Scientist: The target is a DUF732 domain-containing protein from Mycobacteriaceae.

Target sequence: MHIRRGIAAVAAVCGSVLMAGTANADQYDFISDLDNSGVYYGSIVDMIDIGKELCHELRHGVSPSLVLGKLANTGFAPAEAAIVLMSAVNNMCLDVKPDVVAWARAQGYTGPV

Starting binder: SVLSPEEPRRKLPEVIEEMRREGVLSDHALDAFAIAMFFDYLKYGLNEEEFEDKAREHKRDLERMAERARARQ

In silico complex, binder last:
Amino acid sequence: MHIRRGIAAVAAVCGSVLMAGTANADQYDFISDLDNSGVYYGSIVDMIDIGKELCHELRHGVSPSLVLGKLANTGFAPAEAAIVLMSAVNNMCLDVKPDVVAWARAQGYTGPV
Amino acid sequence: SVLSPEEPRRKLPEVIEEMRREGVLSDHALDAFAIAMFFDYLKYGLNEEEFEDKAREHKRDLERMAERARARQ
């Protein structure tokens, strides 16, 4: 992101940058959560793709258990996989959070979410 | 499931409250701990000793992750 001046200039180009920025803010908030939580990942692009995929799966009714299993098979420790799941839900697909909470309640979790 | 209705589910809130009182892990990390413990129950089935071992393992992992995150800042 170049500073600029140019942002004001900007009709189509600034609109494109602003739209890309707003479209991408959830993805970079997800990455920021992972960094702040100490999760290792190899590539920001690959990690964003993982977040997109798990949001897609959850929106289509895939169980959080299966999502966690896929994350474990990708190489995340269970605690890392849990953080990846919740960070993606909180930042990229908040619409599925009630489903994830319901799943956790069905497993016996009674604490705050 | 190797879970009896009472033993593993009842212990988990107590473990989480003790960890919360220690003040080391954030609420986000405590939620992740709970999810990791549920995942291990679903995958492996845990007796009481295995539950304790997994709880210590996940707690240590999350504490190392929190230390790592602080070092980045």
């Amino acid at each position: 992101m170049h500073i600029r001046r140019g942002i004001a200039a900007v009709a189509a180009v600034c609109g494109s940058v602003l739209m890309a920025g707003t479209a991408n803010a959830d993805q970079y908030d997800f990455i920021s959560d992972l960094d702040n939580s100490g999760v290792y990942y190899g590539s920001i692009v690959d990690m964003i793709d993982i977040g997109k995929e798990l949001c897609h799966e959850l929106r289509h009714g895939v169980s959080p258990s299966l999502v966690l299993g896929k994350l474990a098979n990708t190489g995340f420790a269970p605690a890392e996989a849990a953080i990846v799941l919740m960070s993606a839900v909180n930042n990229m697909c908040l619409d599925v959070k009630p489903d994830v909470v319901a799943w956790a309640r069905a497993q016996g979790y009674t604490g705050p979410v | 499931s190797v879970l009896s209705p009472e033993e593993p589910r009842r212990k988990l809130p107590e473990v989480i409250e003790e960890m919360r009182r220690e003040g080391v892990l954030s609420d986000h990390a405590l939620d992740a701990f709970a999810i990791a413990m549920f995942f291990d129950y679903l995958k492996y089935g845990l007796n009481e000793e295995e539950f304790e071992d997994k709880a210590r393992e996940h707690k240590r992992d999350l504490e190392r992750m929190a230390e790592r995150a602080r070092a980045r800042q």

Colleague: All the structures and binding outcomes here are computed predictions, not laboratory measurements.

Scientist: The first round is D31M. Binder D31, in helix 2, hydrogen-bonds to target Y109. What is the predicted verdict: tighter, looser or the same?

Colleague: Much tighter, so this becomes the current lead. Methionine trades the hydrogen bond for contact with target M86, Y109 and V113. That largely nonpolar patch probably suits a hydrophobic side chain better than a charged one.

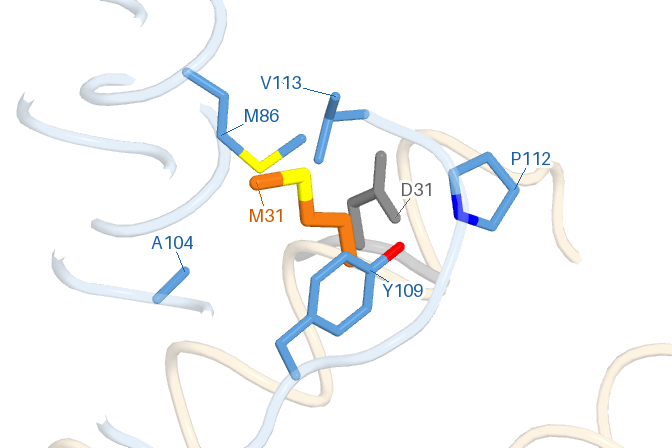
D31M near target M86, Y109 and V113, with the old side chain gray, the new one orange and target residues blue. Dashes in these pictures mark polar contacts in a single prediction; the discussion ignores those that don't recur across predictions.

Scientist: Binder H28, in the same helix, now rests against target M86. I need something at least as good as the current lead. Does H28V clear that bar?

Colleague: No, it is predicted to fall far short. Valine finds no stable contact, though binder R20 picks up target P112. The shorter side chain probably cannot span the gap to target M86.

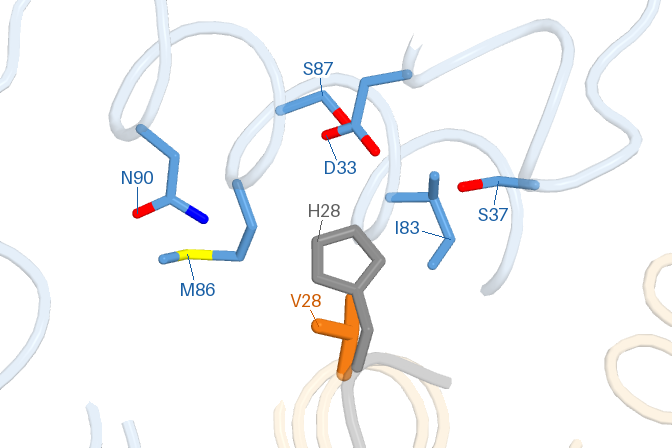
H28V with target I83, M86, S87 and N90.

Scientist: Further along helix 2, F39 lies against target L68, G69 and P78. Is predicted binding worse or better with F39I?

Colleague: Much worse. Isoleucine keeps target L68 and P78 but misses G69, and other binder residues lose contacts with target A82, I83 and Y109. The broad ring may seat the helix in a way that a smaller, branched side chain cannot.

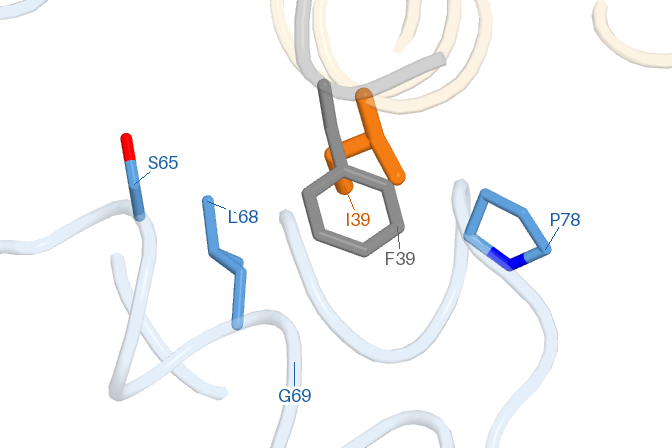
F39I beside target L68, G69 and P78.

Scientist: Binder M31 sits among target M86, Y109 and V113. Does M31R strengthen the hold?

Colleague: No, modelled binding gets far weaker. Arginine keeps those neighbors and even hydrogen-bonds to the backbone of target V113. The cost of partly burying a charge probably outweighs that bond.

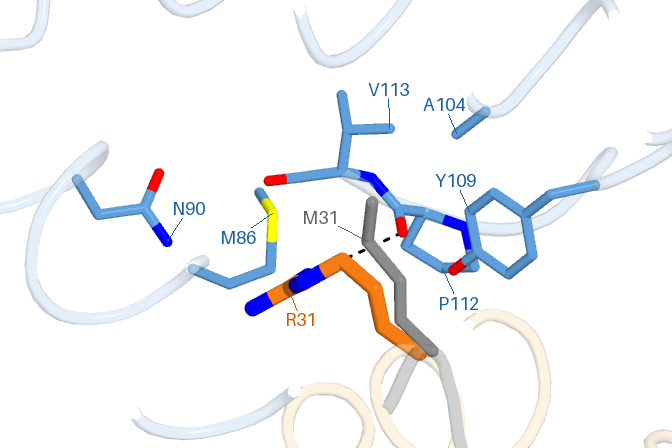
M31R among target M86, Y109 and V113.

Scientist: In helix 3, binder R68 touches target G38 and Y40, hydrogen-bonds to that glycine's backbone and forms a salt bridge with target E80. What is the verdict on R68E?

Colleague: Looser, in the prediction. Glutamate only grazes target Y40, and both polar links disappear. Reversing the charge likely turns attraction to target E80 into repulsion.

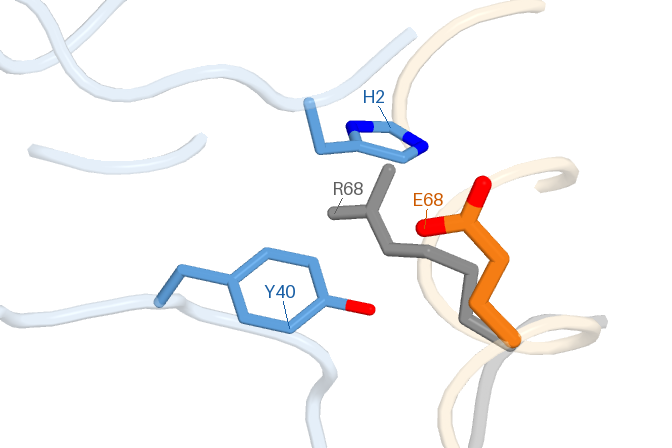
R68E near target H2 and Y40, with the old binder superimposed on the new pose.

Scientist: M31K again replaces the methionine contacting target M86, Y109 and V113. Does it at least match the current lead?

Colleague: No, its predicted binding is far weaker. Lysine meets target M86, P112 and V113 and bonds to that valine's backbone, but leaves target Y109. As with aspartate and arginine, charge seems poorly tolerated here.

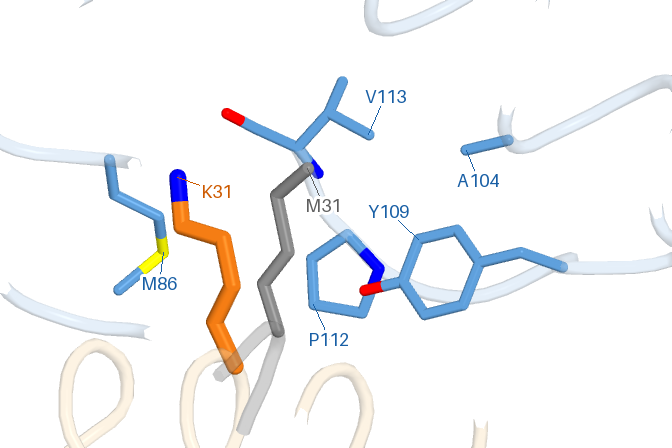
M31K with target M86, Y109, P112 and V113.

Scientist: Binder A29, in helix 2, has no consistent target contact. Is A29V expected to bind worse or better?

Colleague: Much worse. Valine makes no lasting contact either, while binder H28 loses target M86 and binder R9 loses target Q107. Its bulk or lower helix preference may disturb the binder's shape, an indirect effect that the contacts cannot establish.

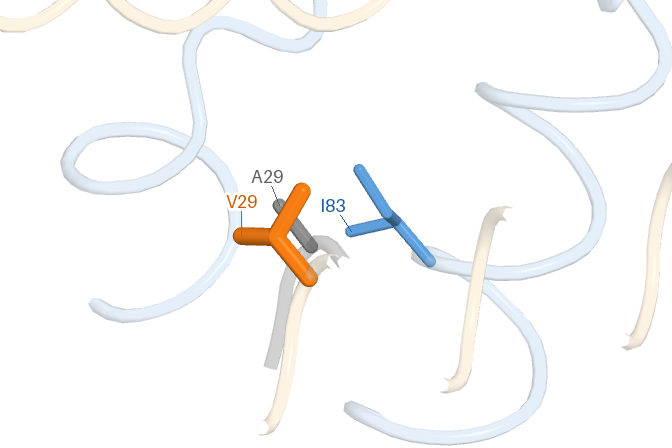
A29V near target I83.

Scientist: Nearby, binder D27 just brushes target P112. Does D27Y strengthen binding?

Colleague: No, computed binding weakens sharply. Tyrosine lies more fully against target P112, and rings often pair well with proline, so the contacts do not explain this loss.

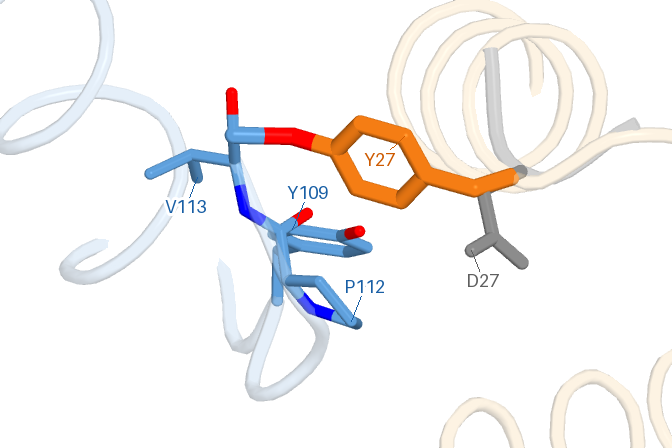
D27Y beside target Y109, P112 and V113.

Scientist: Binder H58, in helix 3, leans on target P78. Is H58F tighter, looser or the same?

Colleague: Much looser, by prediction. Phenylalanine also contacts target P78, while binder R68 loses its packing against target G38. Histidine's polarity may matter, but the contacts offer no clear cause for so large a drop.

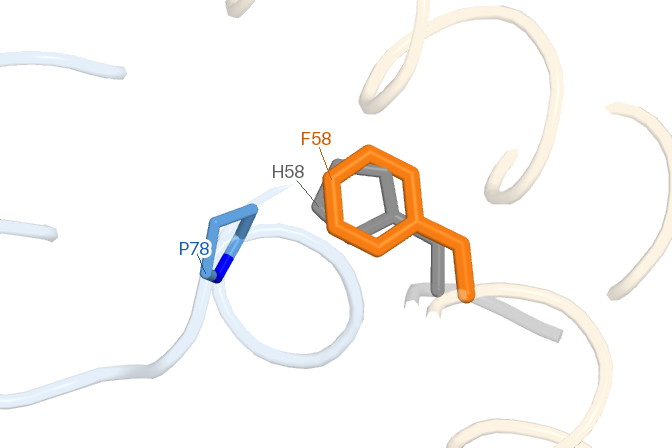
H58F next to target P78.

Scientist: Binder F38, in helix 2, covers target Q107, G108 and Y109. Is F38T at least as good as the current lead?

Colleague: No, it is predicted to fall short, so the lead still carries only D31M. Threonine retains just target Q107, which binder R9 lets go of. A polar side chain branching close to the backbone may be a poor fit for this helical site.

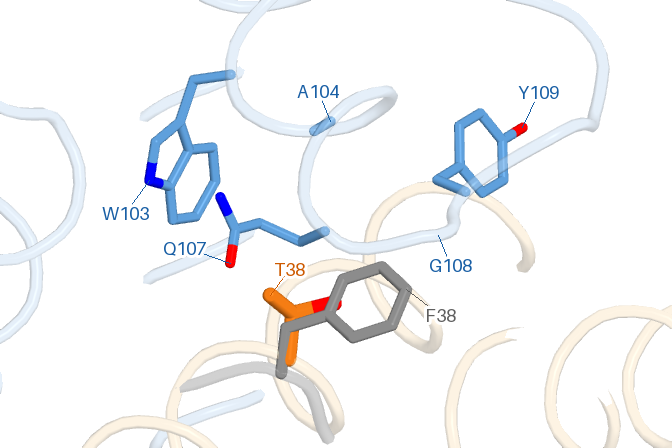
F38T with target Q107, G108 and Y109.

Scientist: In helix 1, binder P8 makes no regular contact with the target. Is modelled binding worse or better with P8F?

Colleague: Much better, making P8F/D31M the current lead. Phenylalanine only skims target Q107, but binder F38 gains target W103 and A104 while leaving G108. Replacing proline may steady helix 1 or change how the helices settle together.

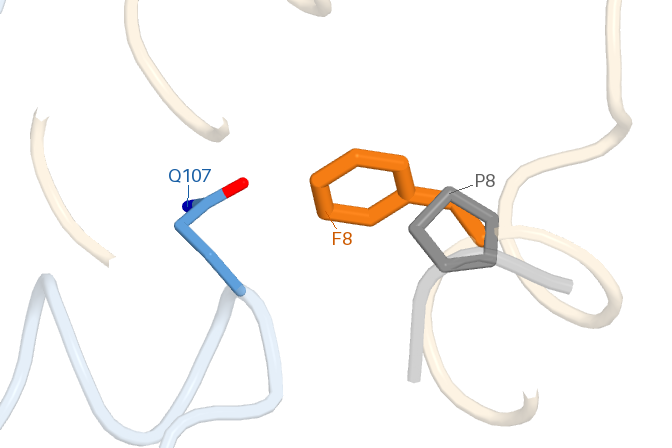
P8F near target Q107.

Scientist: Next door, binder R9 rests on target Q107 and G108. Does R9W improve the grip?

Colleague: No, the predicted grip is far weaker. Tryptophan keeps both, adds target Y109 and hydrogen-bonds to the backbone of target Q107. However, binder D27, M31 and I35 lose target P112, Y109 and W103, respectively. The bulky ring may gain its contacts at the expense of helix 2.

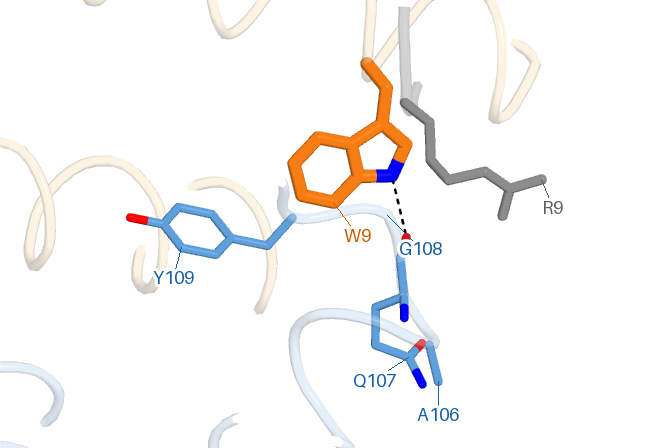
R9W beside target Q107, G108 and Y109.

Scientist: Binder F38 now touches target W103, A104, Q107 and Y109. What is the computed verdict on F38A?

Colleague: Tighter, and P8F/D31M/F38A becomes the current lead. Alanine keeps target W103 and Q107, while binder F8, L12 and L42 settle against target Q107, G108 and W103, respectively. A small, helix-friendly residue may let its neighbors approach. The threonine variant lacks P8F, so the two replacements are not directly comparable.

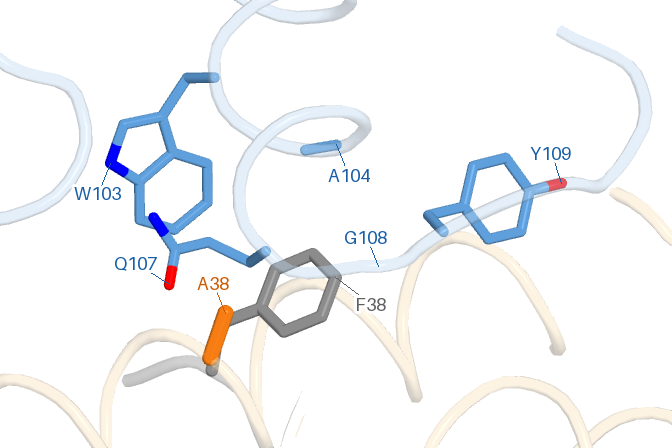
F38A with target W103, A104, Q107 and Y109.

Scientist: Binder A69, in helix 3, meets target N36 and S37. Does A69L measure up to the current lead?

Colleague: Yes, it roughly matches it in the prediction, but is not carried forward. Leucine touches only target N36. Binder R68 loses packing against target G38, and binder R72 loses its salt bridge to target D35, suggesting that this bridge is dispensable here.

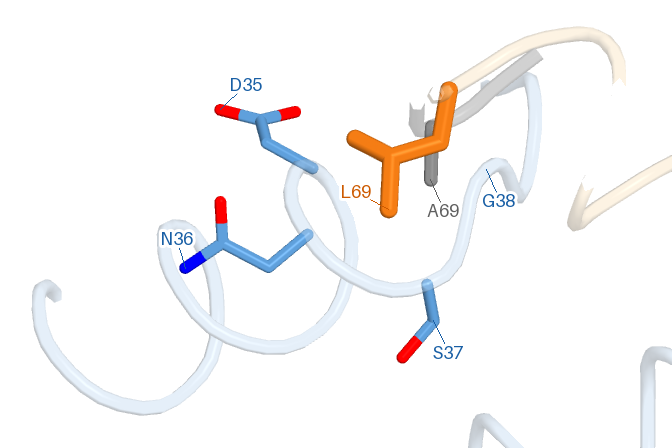
A69L near target D35, N36, S37 and G38.

Scientist: In the same helix, binder L62 sits against target A79 and I83. Is binding worse or better with L62I?

Colleague: Neither, it is predicted to be about unchanged, and leucine stays. Isoleucine keeps target A79 but not I83, and binder A32 loses target A82. Similar size and hydrophobicity may be enough at this position.

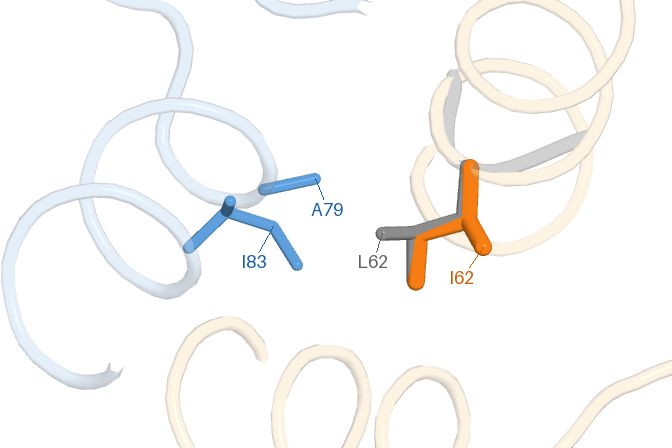
L62I beside target A79 and I83.

Scientist: Binder M31 still contacts target M86, Y109 and V113. Does M31L strengthen the hold?

Colleague: No, expected binding stays roughly where it is, so methionine remains. Leucine reaches the same residues, which supports the idea that this patch needs nonpolar bulk more than methionine in particular.

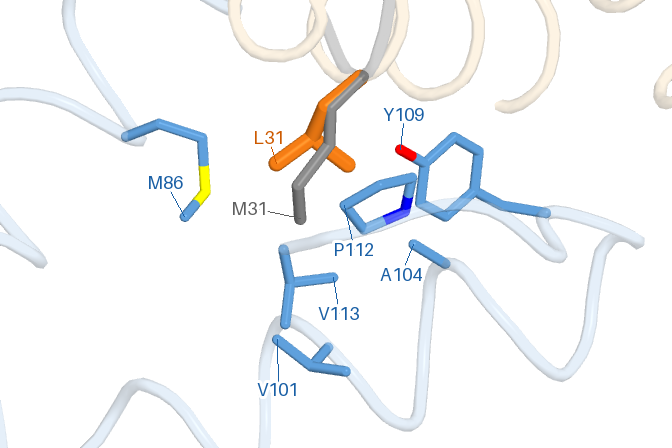
M31L among target M86, Y109 and V113.

Scientist: M31F puts a ring where that methionine meets target M86, Y109 and V113. Tighter, looser or the same?

Colleague: About the same in the prediction, and the lead is unchanged. Phenylalanine keeps those contacts and adds target A104, while binder L12 and A32 lose target G108 and A82, respectively. The patch seems to accept several hydrophobic shapes.

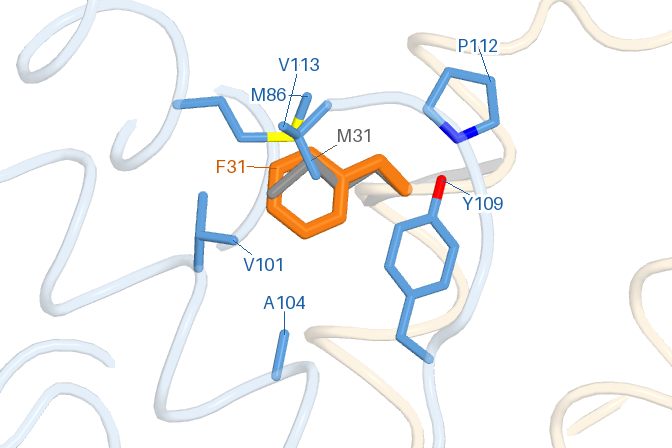
M31F among target M86, A104, Y109 and V113.

Scientist: Binder P13, in helix 1, lightly contacts target G108 and T110. Does P13Q meet the bar set by the current lead?

Colleague: Yes, its computed binding is about equal, though proline stays. Glutamine hydrogen-bonds to the backbone of target G108 and lies against target T110. Binder F8 and I16 lose target Q107 and Y109, respectively, which may cancel the gain.

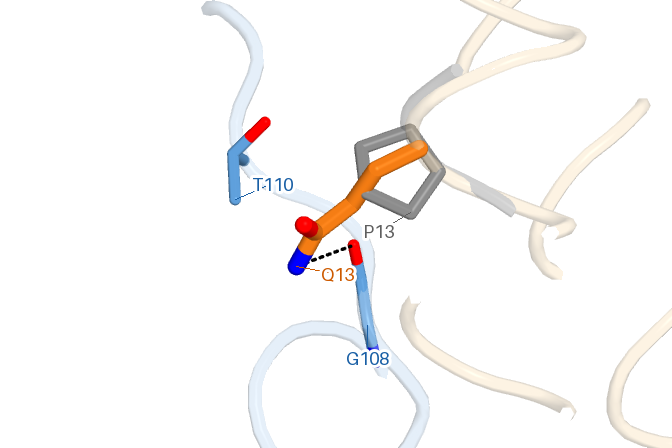
P13Q next to target G108 and T110.

Scientist: Which design is best overall?

Colleague: P8F/D31M/F38A, which is predicted to bind far better than the starting design, with a confidently modelled interface.

Its sequence is: SVLSPEEFRRKLPEVIEEMRREGVLSDHALMAFAIAMAFDYLKYGLNEEEFEDKAREHKRDLERMAERARARQ

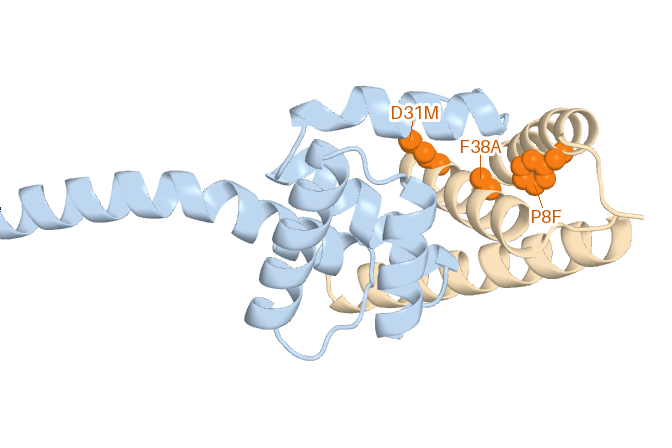
The whole final complex, with the target pale blue, the binder pale orange and the P8F/D31M/F38A side chains as orange spheres.

Scientist: So what does this target want from a binder?

Colleague: The predictions favor a largely hydrophobic face on binder helix 2. Position 31 takes methionine, leucine or phenylalanine against target M86, Y109 and V113. Position 39 prefers phenylalanine to isoleucine beside target L68, G69 and P78, and position 28 prefers histidine to valine. Binder I35 also lies in this face, although no round varies it. Alanine is favored at binder position 38, at least alongside phenylalanine at 8, which itself does much better than proline.

On helix 3, they favor histidine at 58, leucine or isoleucine at 62, and a positive arginine at 68 facing target E80. Binder positions 13 and 69 tolerate the replacements tried.

They disfavor either charge at binder position 31, a negative charge at 68, valine at 29, threonine at 38, and the aromatic replacements tried at 9, 27 and 58. An extra contact or hydrogen bond does not ensure better predicted binding, especially when it brings charge into a nonpolar patch or costs neighboring residues their contacts.